Client: The target is a DUF4440 domain-containing protein from Sorangium cellulosum: MAPRTSMTDEHPAFGQAIRDVMERRARALVTRDLAELALLLADDFSYVNSQGTLWGKAEYLTAVDGGALRWSAQTAEEVGVRGYGDLAVVTCVVRDEGTWHGEPFSARFRSTQVYARREGVWRYIAGQSTGLDQG

The starting minibinder is: EFITMREFTKRILRRIYRKKGIEVSDEELDLFARALLRHYRENPEAPVSFDESDPVYELFMKLSDDDLEILNELLIFVGFFGSNDD

Predicted structure:
Amino acid sequence: MAPRTSMTDEHPAFGQAIRDVMERRARALVTRDLAELALLLADDFSYVNSQGTLWGKAEYLTAVDGGALRWSAQTAEEVGVRGYGDLAVVTCVVRDEGTWHGEPFSARFRSTQVYARREGVWRYIAGQSTGLDQG
Amino acid sequence: EFITMREFTKRILRRIYRKKGIEVSDEELDLFARALLRHYRENPEAPVSFDESDPVYELFMKLSDDDLEILNELLIFVGFFGSNDD
């Protein structure tokens, strides 16, 4: 994860746990470790993609595993984590870089992500991202 | 540098038709890219398909099954990384 300006965690105990899940997720994308990625997603995970389509866990994993898609990096900036017991809400700016069928891409999104702690384990349960204007 | 998914889609379409030896104007590529994105928004689970009444039909009919497979994959990719550029 790219460094940002010095920040104080708003909720120190769970904040680090959430950042750890986010970092593991980004690493799994770059290394194409689908087993790790699936572990980090809740069984009832849902994702609203950038076109407004609702993906469940299986569809999200299929999209990540989509033939020619290769991440070279995923970083998060402007990360805010707010805790509500066994739920955490993250807002951030995500930058994705990679290739698709050898064609390079870079993209930025404003993202809201929800994490839940179940049986002591934090997992990604819901996400939605909106593309940012690159000018 | 960032580009829109419409422009990215146009690049992929241009590459496909160039490999087939078919000249396609920028306006035709833009029309087809918009039609693909609209298809995904309206029918996200359906394979890419157009009928005779669609302005892109003639270009669509020049594509092989392998080309269509690439386009169906592209729409999933656009689902991750698309922005509203209409």

Consultant: All structures and binding effects here are computed, not observed.

Client: Binder Ile12 rests against target Trp100 and Glu103, and binder Leu74 against Trp100. Explain what Ile12Trp with Leu74Met does to binding.

Consultant: The pair is predicted to impair it. Trp12 adds contact with target His101 and a hydrogen bond to Glu103, and Met74 still touches Trp100. But binder Arg15 and Tyr40 lose hydrogen bonds, so the bulky indole may displace its neighbours.

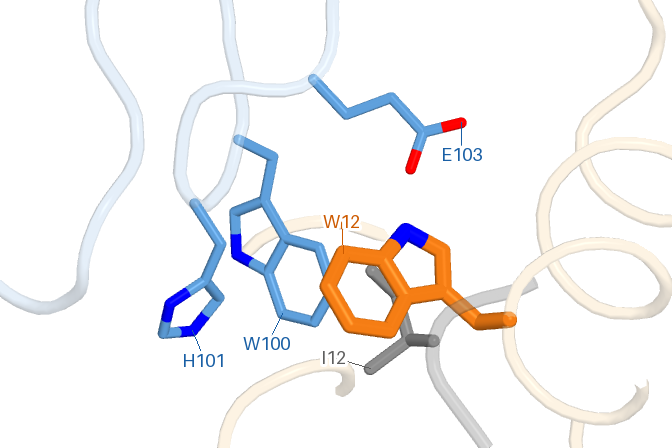
Ile12Trp beside Trp100, His101 and Glu103, with the old side chain gray, the new orange and target residues blue. Each close-up shows one of several predicted models, with close polar atoms joined by dashes; the text counts only contacts that most of the models share.

Client: Binder Thr9 has no lasting target contact, and Arg41 grazes target Gln51. Does Thr9Val with Arg41Lys improve binding?

Consultant: Yes, a predicted improvement, making this the running best. Neither position gains contacts, so the cause is unclear, though binder Arg11 now leans on target Glu103.

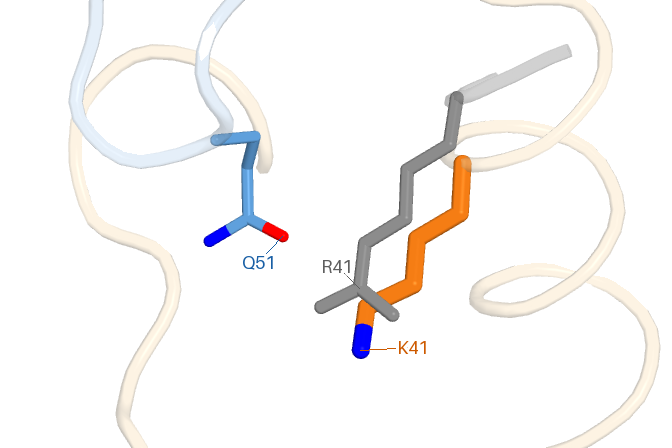
Arg41Lys near target Gln51.

Client: Binder Ile12 meets target Trp100 and Glu103, while Pro44 skims target Thr53. True or false: Ile12Ala with Pro44Glu weakens binding.

Consultant: True, predicted binding becomes much weaker. Glu44 settles against Thr53, but Ala12 no longer reaches Glu103. Lost hydrophobic bulk or a loop loosened without proline could be responsible.

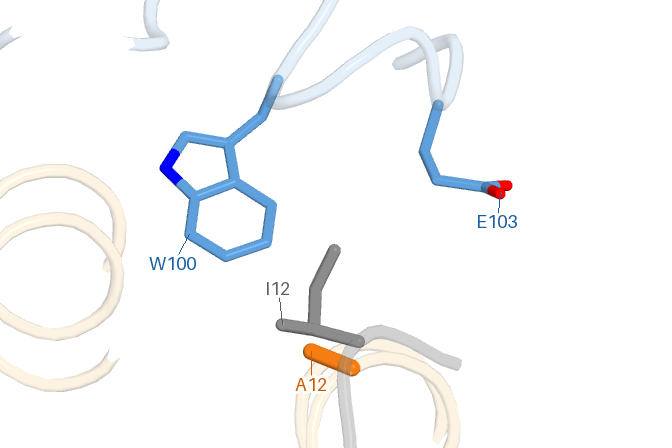
Ile12Ala beside target Trp100 and Glu103.

Client: Binder Glu73 touches target Gly67 and hydrogen-bonds to His101; binder Phe77 lies against target Leu69, Trp100 and Phe105. How does binding shift, if at all, with Glu73Asp and Phe77Leu?

Consultant: It shifts sharply downward in the prediction. Asp73 hydrogen-bonds to Trp100 and His101, and Leu77 keeps the same partners, but binder Arg11 loses its salt bridge to target Glu103. Leucine may fill this aromatic patch less well.

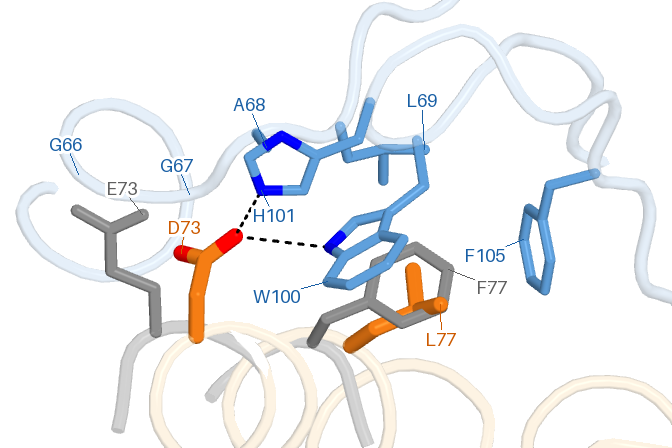
Glu73Asp and Phe77Leu among target Gly67, Leu69, Trp100, His101 and Phe105.

Client: Binder Phe2 lies on target Gln134 and Gly135, and Ile12 on target Trp100 and Glu103. What do Phe2Leu and Ile12Val do?

Consultant: They impair modelled binding. Leu2 only brushes target Ser106 and Asp133, and Val12 loses Glu103. Both smaller side chains probably cover less surface.

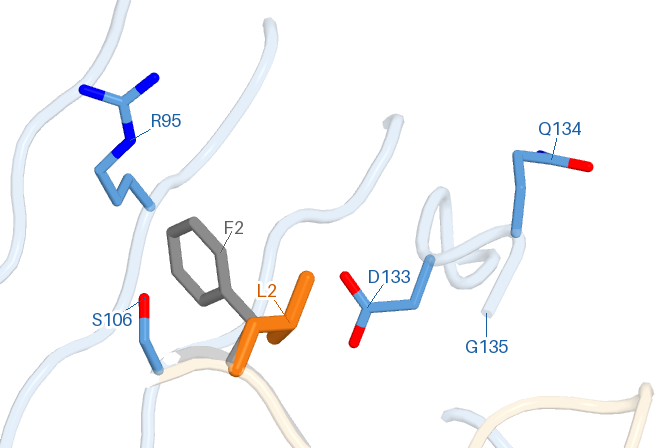
Phe2Leu near target Ser106, Asp133, Gln134 and Gly135.

Client: Binder Phe77 contacts target Leu69, Trp100 and Phe105, while Asn84 has no regular partner. Is Phe77Leu with Asn84Trp an improvement?

Consultant: No, a large predicted regression. Leu77 loses Phe105, and Trp84 finds no partner. Phe77Leu now features in both this setback and an earlier one, which suggests the ring matters without isolating it.

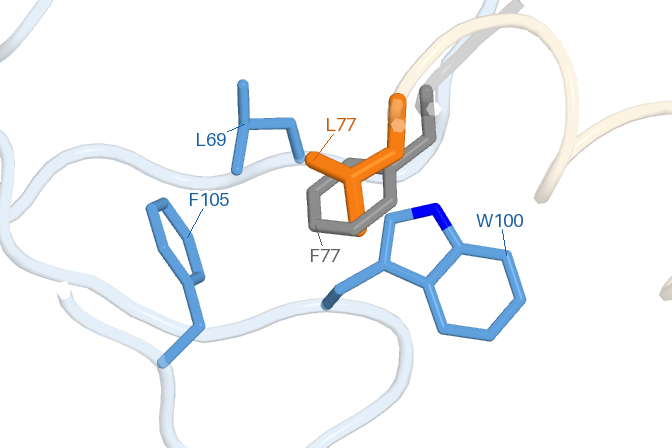
Phe77Leu beside target Leu69, Trp100 and Phe105.

Client: The backbone of binder Gly79 hydrogen-bonds to target Asn49 and Ser50. Binder Phe81 nestles among target Leu69, Trp71, Asp96, Phe105, Ala107 and Phe109. True or false: Gly79Tyr with Phe81Gln weakens binding.

Consultant: True, it is computed to be far weaker, and the binder cannot be placed reliably. Tyrosine may crowd the close backbone approach, and polar glutamine probably suits the largely hydrophobic pocket poorly.

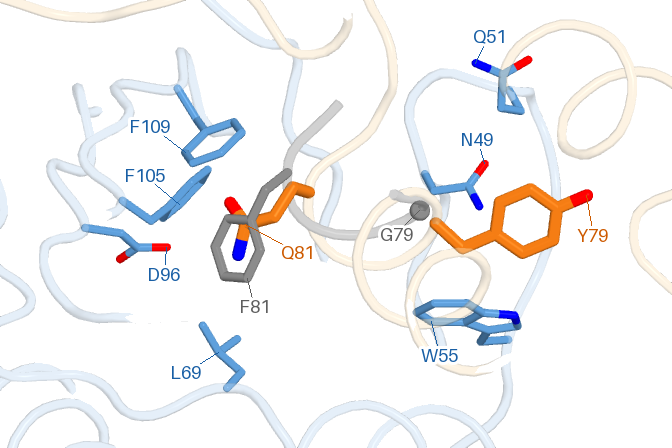
Gly79Tyr and Phe81Gln with target Asn49, Leu69, Phe105 and Phe109.

Client: Binder Ile76 touches target Ala63, and Phe77 target Leu69, Trp100 and Phe105. Could you tell me how binding shifts with Ile76Glu and Phe77Glu?

Consultant: Predicted binding falls steeply. Glu76 hardly reaches target Trp55. Glu77 hydrogen-bonds to target Trp100 and the backbone of Ala68 and Leu69, but loses Phe105. Those bonds probably cannot repay burying charge on a greasy surface.

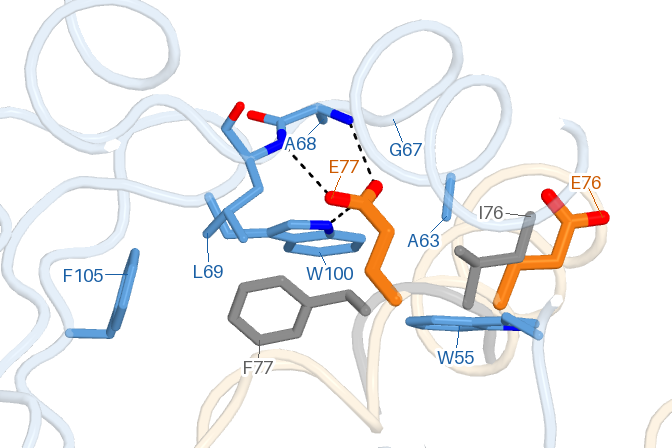
Ile76Glu and Phe77Glu near target Trp55, Ala63, Ala68, Leu69 and Trp100.

Client: Binder Phe8 sits against target Trp100, Glu103 and Phe105, and Arg11 forms a salt bridge with Glu103. Explain the effect of Phe8His with Arg11Lys.

Consultant: They greatly impair predicted binding. His8 retains only Phe105, and Lys11 touches Glu103 without the salt bridge. Either loss could contribute.

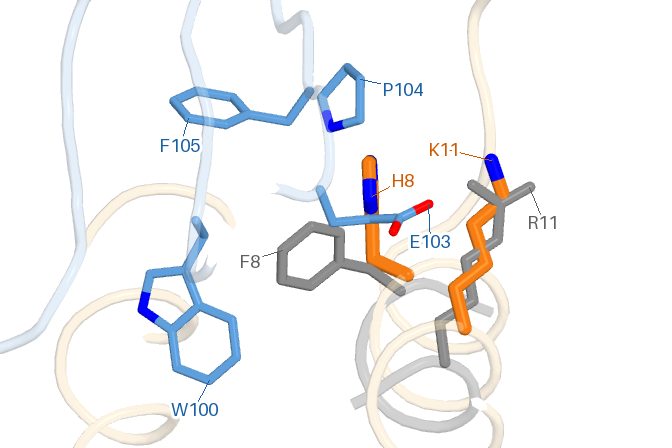
Phe8His and Arg11Lys beside target Trp100, Glu103 and Phe105.

Client: Binder loop residues Pro47 and Asn84 have no persistent target contacts. Do Pro47Asp and Asn84Asp improve binding?

Consultant: No; modelled binding is about the same. Neither aspartate engages the target, which probably explains the tolerance. The running best remains the Thr9Val, Arg41Lys design.

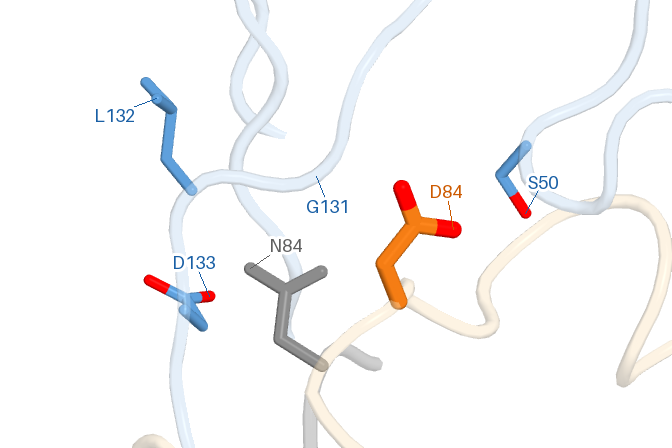
Asn84Asp near target Ser50 and Asp133.

Client: Binder Ile70 touches target Trp100. Binder Phe80 contacts target Tyr47, Trp55, Tyr60, Ala63, Val64 and Trp71, and its backbone bonds to Ser50. True or false: Ile70Met with Phe80Met weakens binding.

Consultant: False, it is predicted to strengthen, and both substitutions join the running best. Met70 reaches target His101 as well as Trp100, while Met80 keeps only Trp55, Tyr60 and Ala63. Flexible methionines may fit more comfortably, but neither can be credited alone.

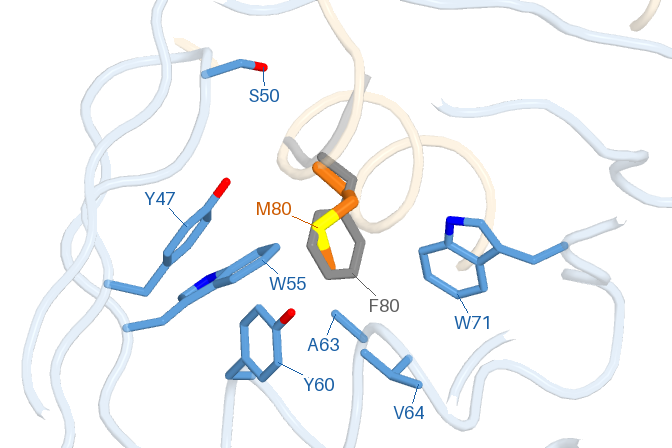
Phe80Met among target Tyr47, Trp55, Tyr60, Ala63, Val64 and Trp71.

Client: Binder Ala35 makes no sustained target contact, and Ile76 meets target Ala63. How does binding shift with Ala35Ser and Ile76Phe?

Consultant: It hardly shifts in the prediction, so neither is kept. Ser35 stays unengaged. Phe76 spreads across target Trp55, Thr62 and Ala63, but binder Gly79 loses its bond to target Asn49, perhaps offsetting that.

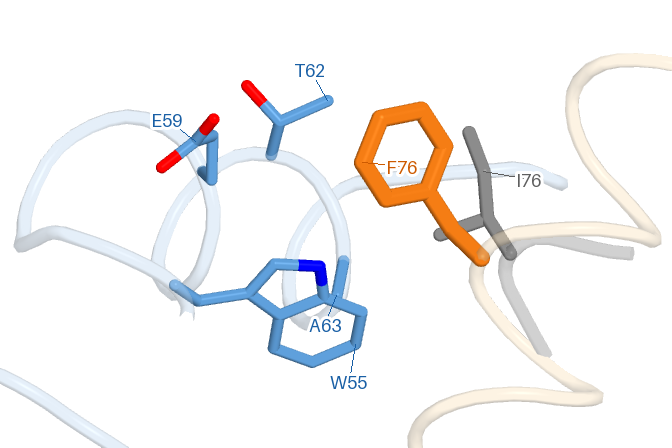
Ile76Phe beside target Trp55, Thr62 and Ala63.

Client: Binder Phe8 contacts target Trp100, Glu103 and Phe105; Tyr40 hydrogen-bonds to target Asn49 and touches Gln51. What do Phe8Leu and Tyr40Met do?

Consultant: They severely impair computed binding. Leu8 keeps only Glu103, Met40 keeps only Gln51, and binder Gly79 loses its bonds to target Ser50. Hydrophobicity alone seems unable to replace these rings.

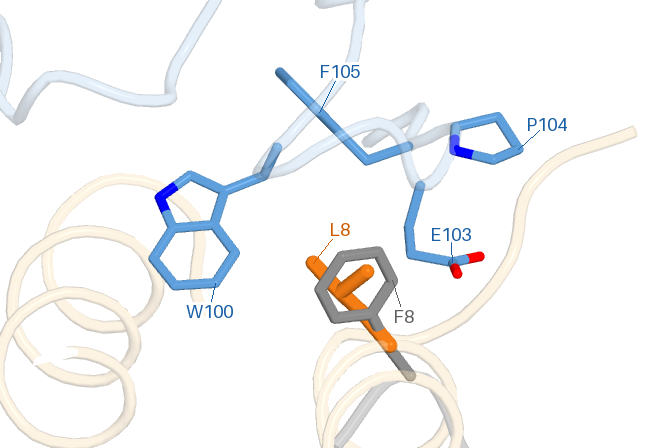
Phe8Leu near target Trp100, Glu103 and Phe105.

Client: Binder Leu74 leans on target Trp100, while Asp86 has no stable partner. Is Leu74Ala with Asp86Ser an improvement?

Consultant: No, a major predicted regression. Ser86 stays free and Ala74 still touches Trp100, but binder Phe8 and Ile12 slip off target Glu103. Leucine's shape may support the surrounding cluster.

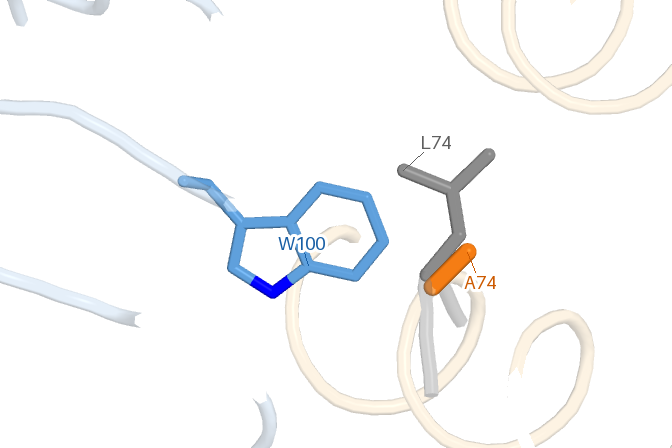
Leu74Ala beside target Trp100.

Client: Binder Leu75 has no consistent target contact, and Ile76 touches target Ala63. True or false: Leu75Arg with Ile76Phe weakens binding.

Consultant: False, predicted binding strengthens, giving a new running best. Phe76 covers target Thr62 and Ala63, and binder Val78 regains a backbone bond to target Ser50, though binder Tyr40 disengages. Ile76Phe gave no gain alongside Ala35Ser, so Arg75 may help, yet it has no steady partner to explain how.

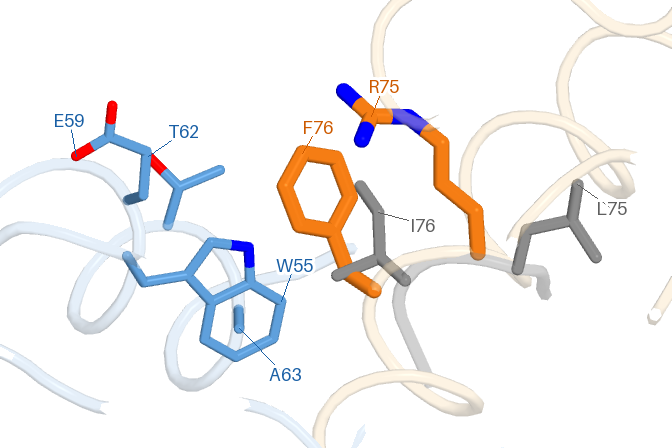
Leu75Arg and Ile76Phe near target Trp55, Glu59, Thr62 and Ala63.

Client: Binder Phe8 rests on target Trp100, Glu103 and Phe105, and Arg11 pairs with Glu103. How does binding shift with Phe8Glu and Arg11Lys?

Consultant: It is predicted to drop sharply. Lys11 preserves the salt bridge, but Glu8 merely skims target Pro104 and Phe105. Every replacement for Phe8 loses Trp100, suggesting that this contact matters, although each comes with another substitution.

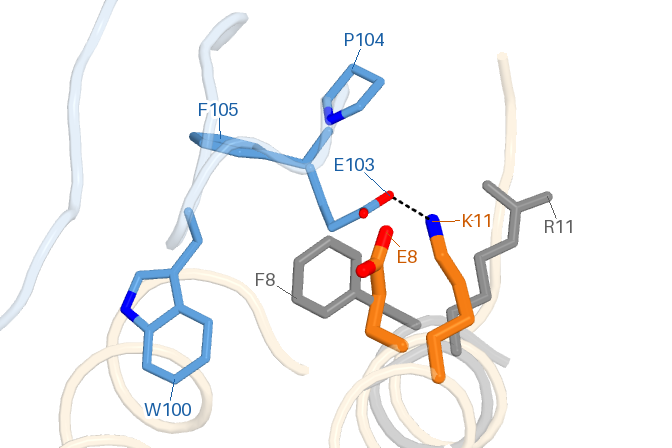
Phe8Glu and Arg11Lys near target Trp100, Glu103, Pro104 and Phe105.

Client: Which design is best overall?

Consultant: It carries Thr9Val, Arg41Lys, Ile70Met, Leu75Arg, Ile76Phe and Phe80Met, and is predicted to bind far better than the start, with a confidently modelled interface: EFITMREFVKRILRRIYRKKGIEVSDEELDLFARALLRHYKENPEAPVSFDESDPVYELFMKLSDDDLEMLNELRFFVGMFGSNDD

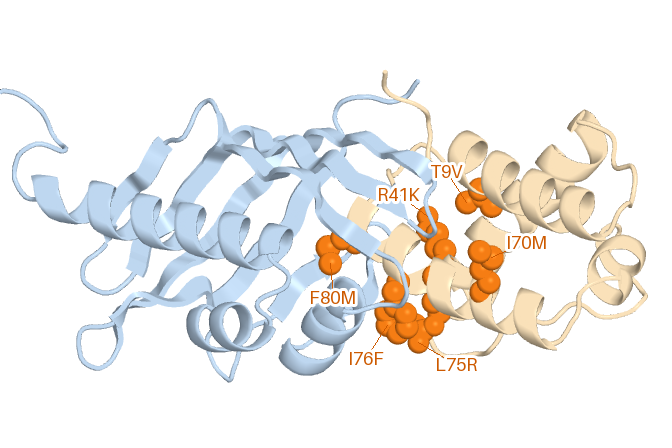
The final complex, with the target pale blue, the binder pale orange and changed side chains as orange spheres.

Client: What does this target want from a binder?

Consultant: The predictions favor hydrophobic cover around target Trp100 and Phe105: phenylalanine at binder positions 8 and 77, with Ile12, Met70 and Leu74 alongside. Binder Phe81 fills the pocket by target Trp71 and Phe109, while Phe76 and Met80 cover the target helix around Ala63.

Polar contacts complete the fit. Binder Arg11 and Arg15 pair with target Glu103, binder Glu73 bonds to target His101, and the binder backbone around Gly79 grips target Ser50.

With the caveat that substitutions come in pairs, the predictions argue against shrinking the hydrophobic anchors, putting charged or polar groups in their place, or adding bulk at binder positions 12 and 79. Extra contacts alone do not ensure better predicted binding.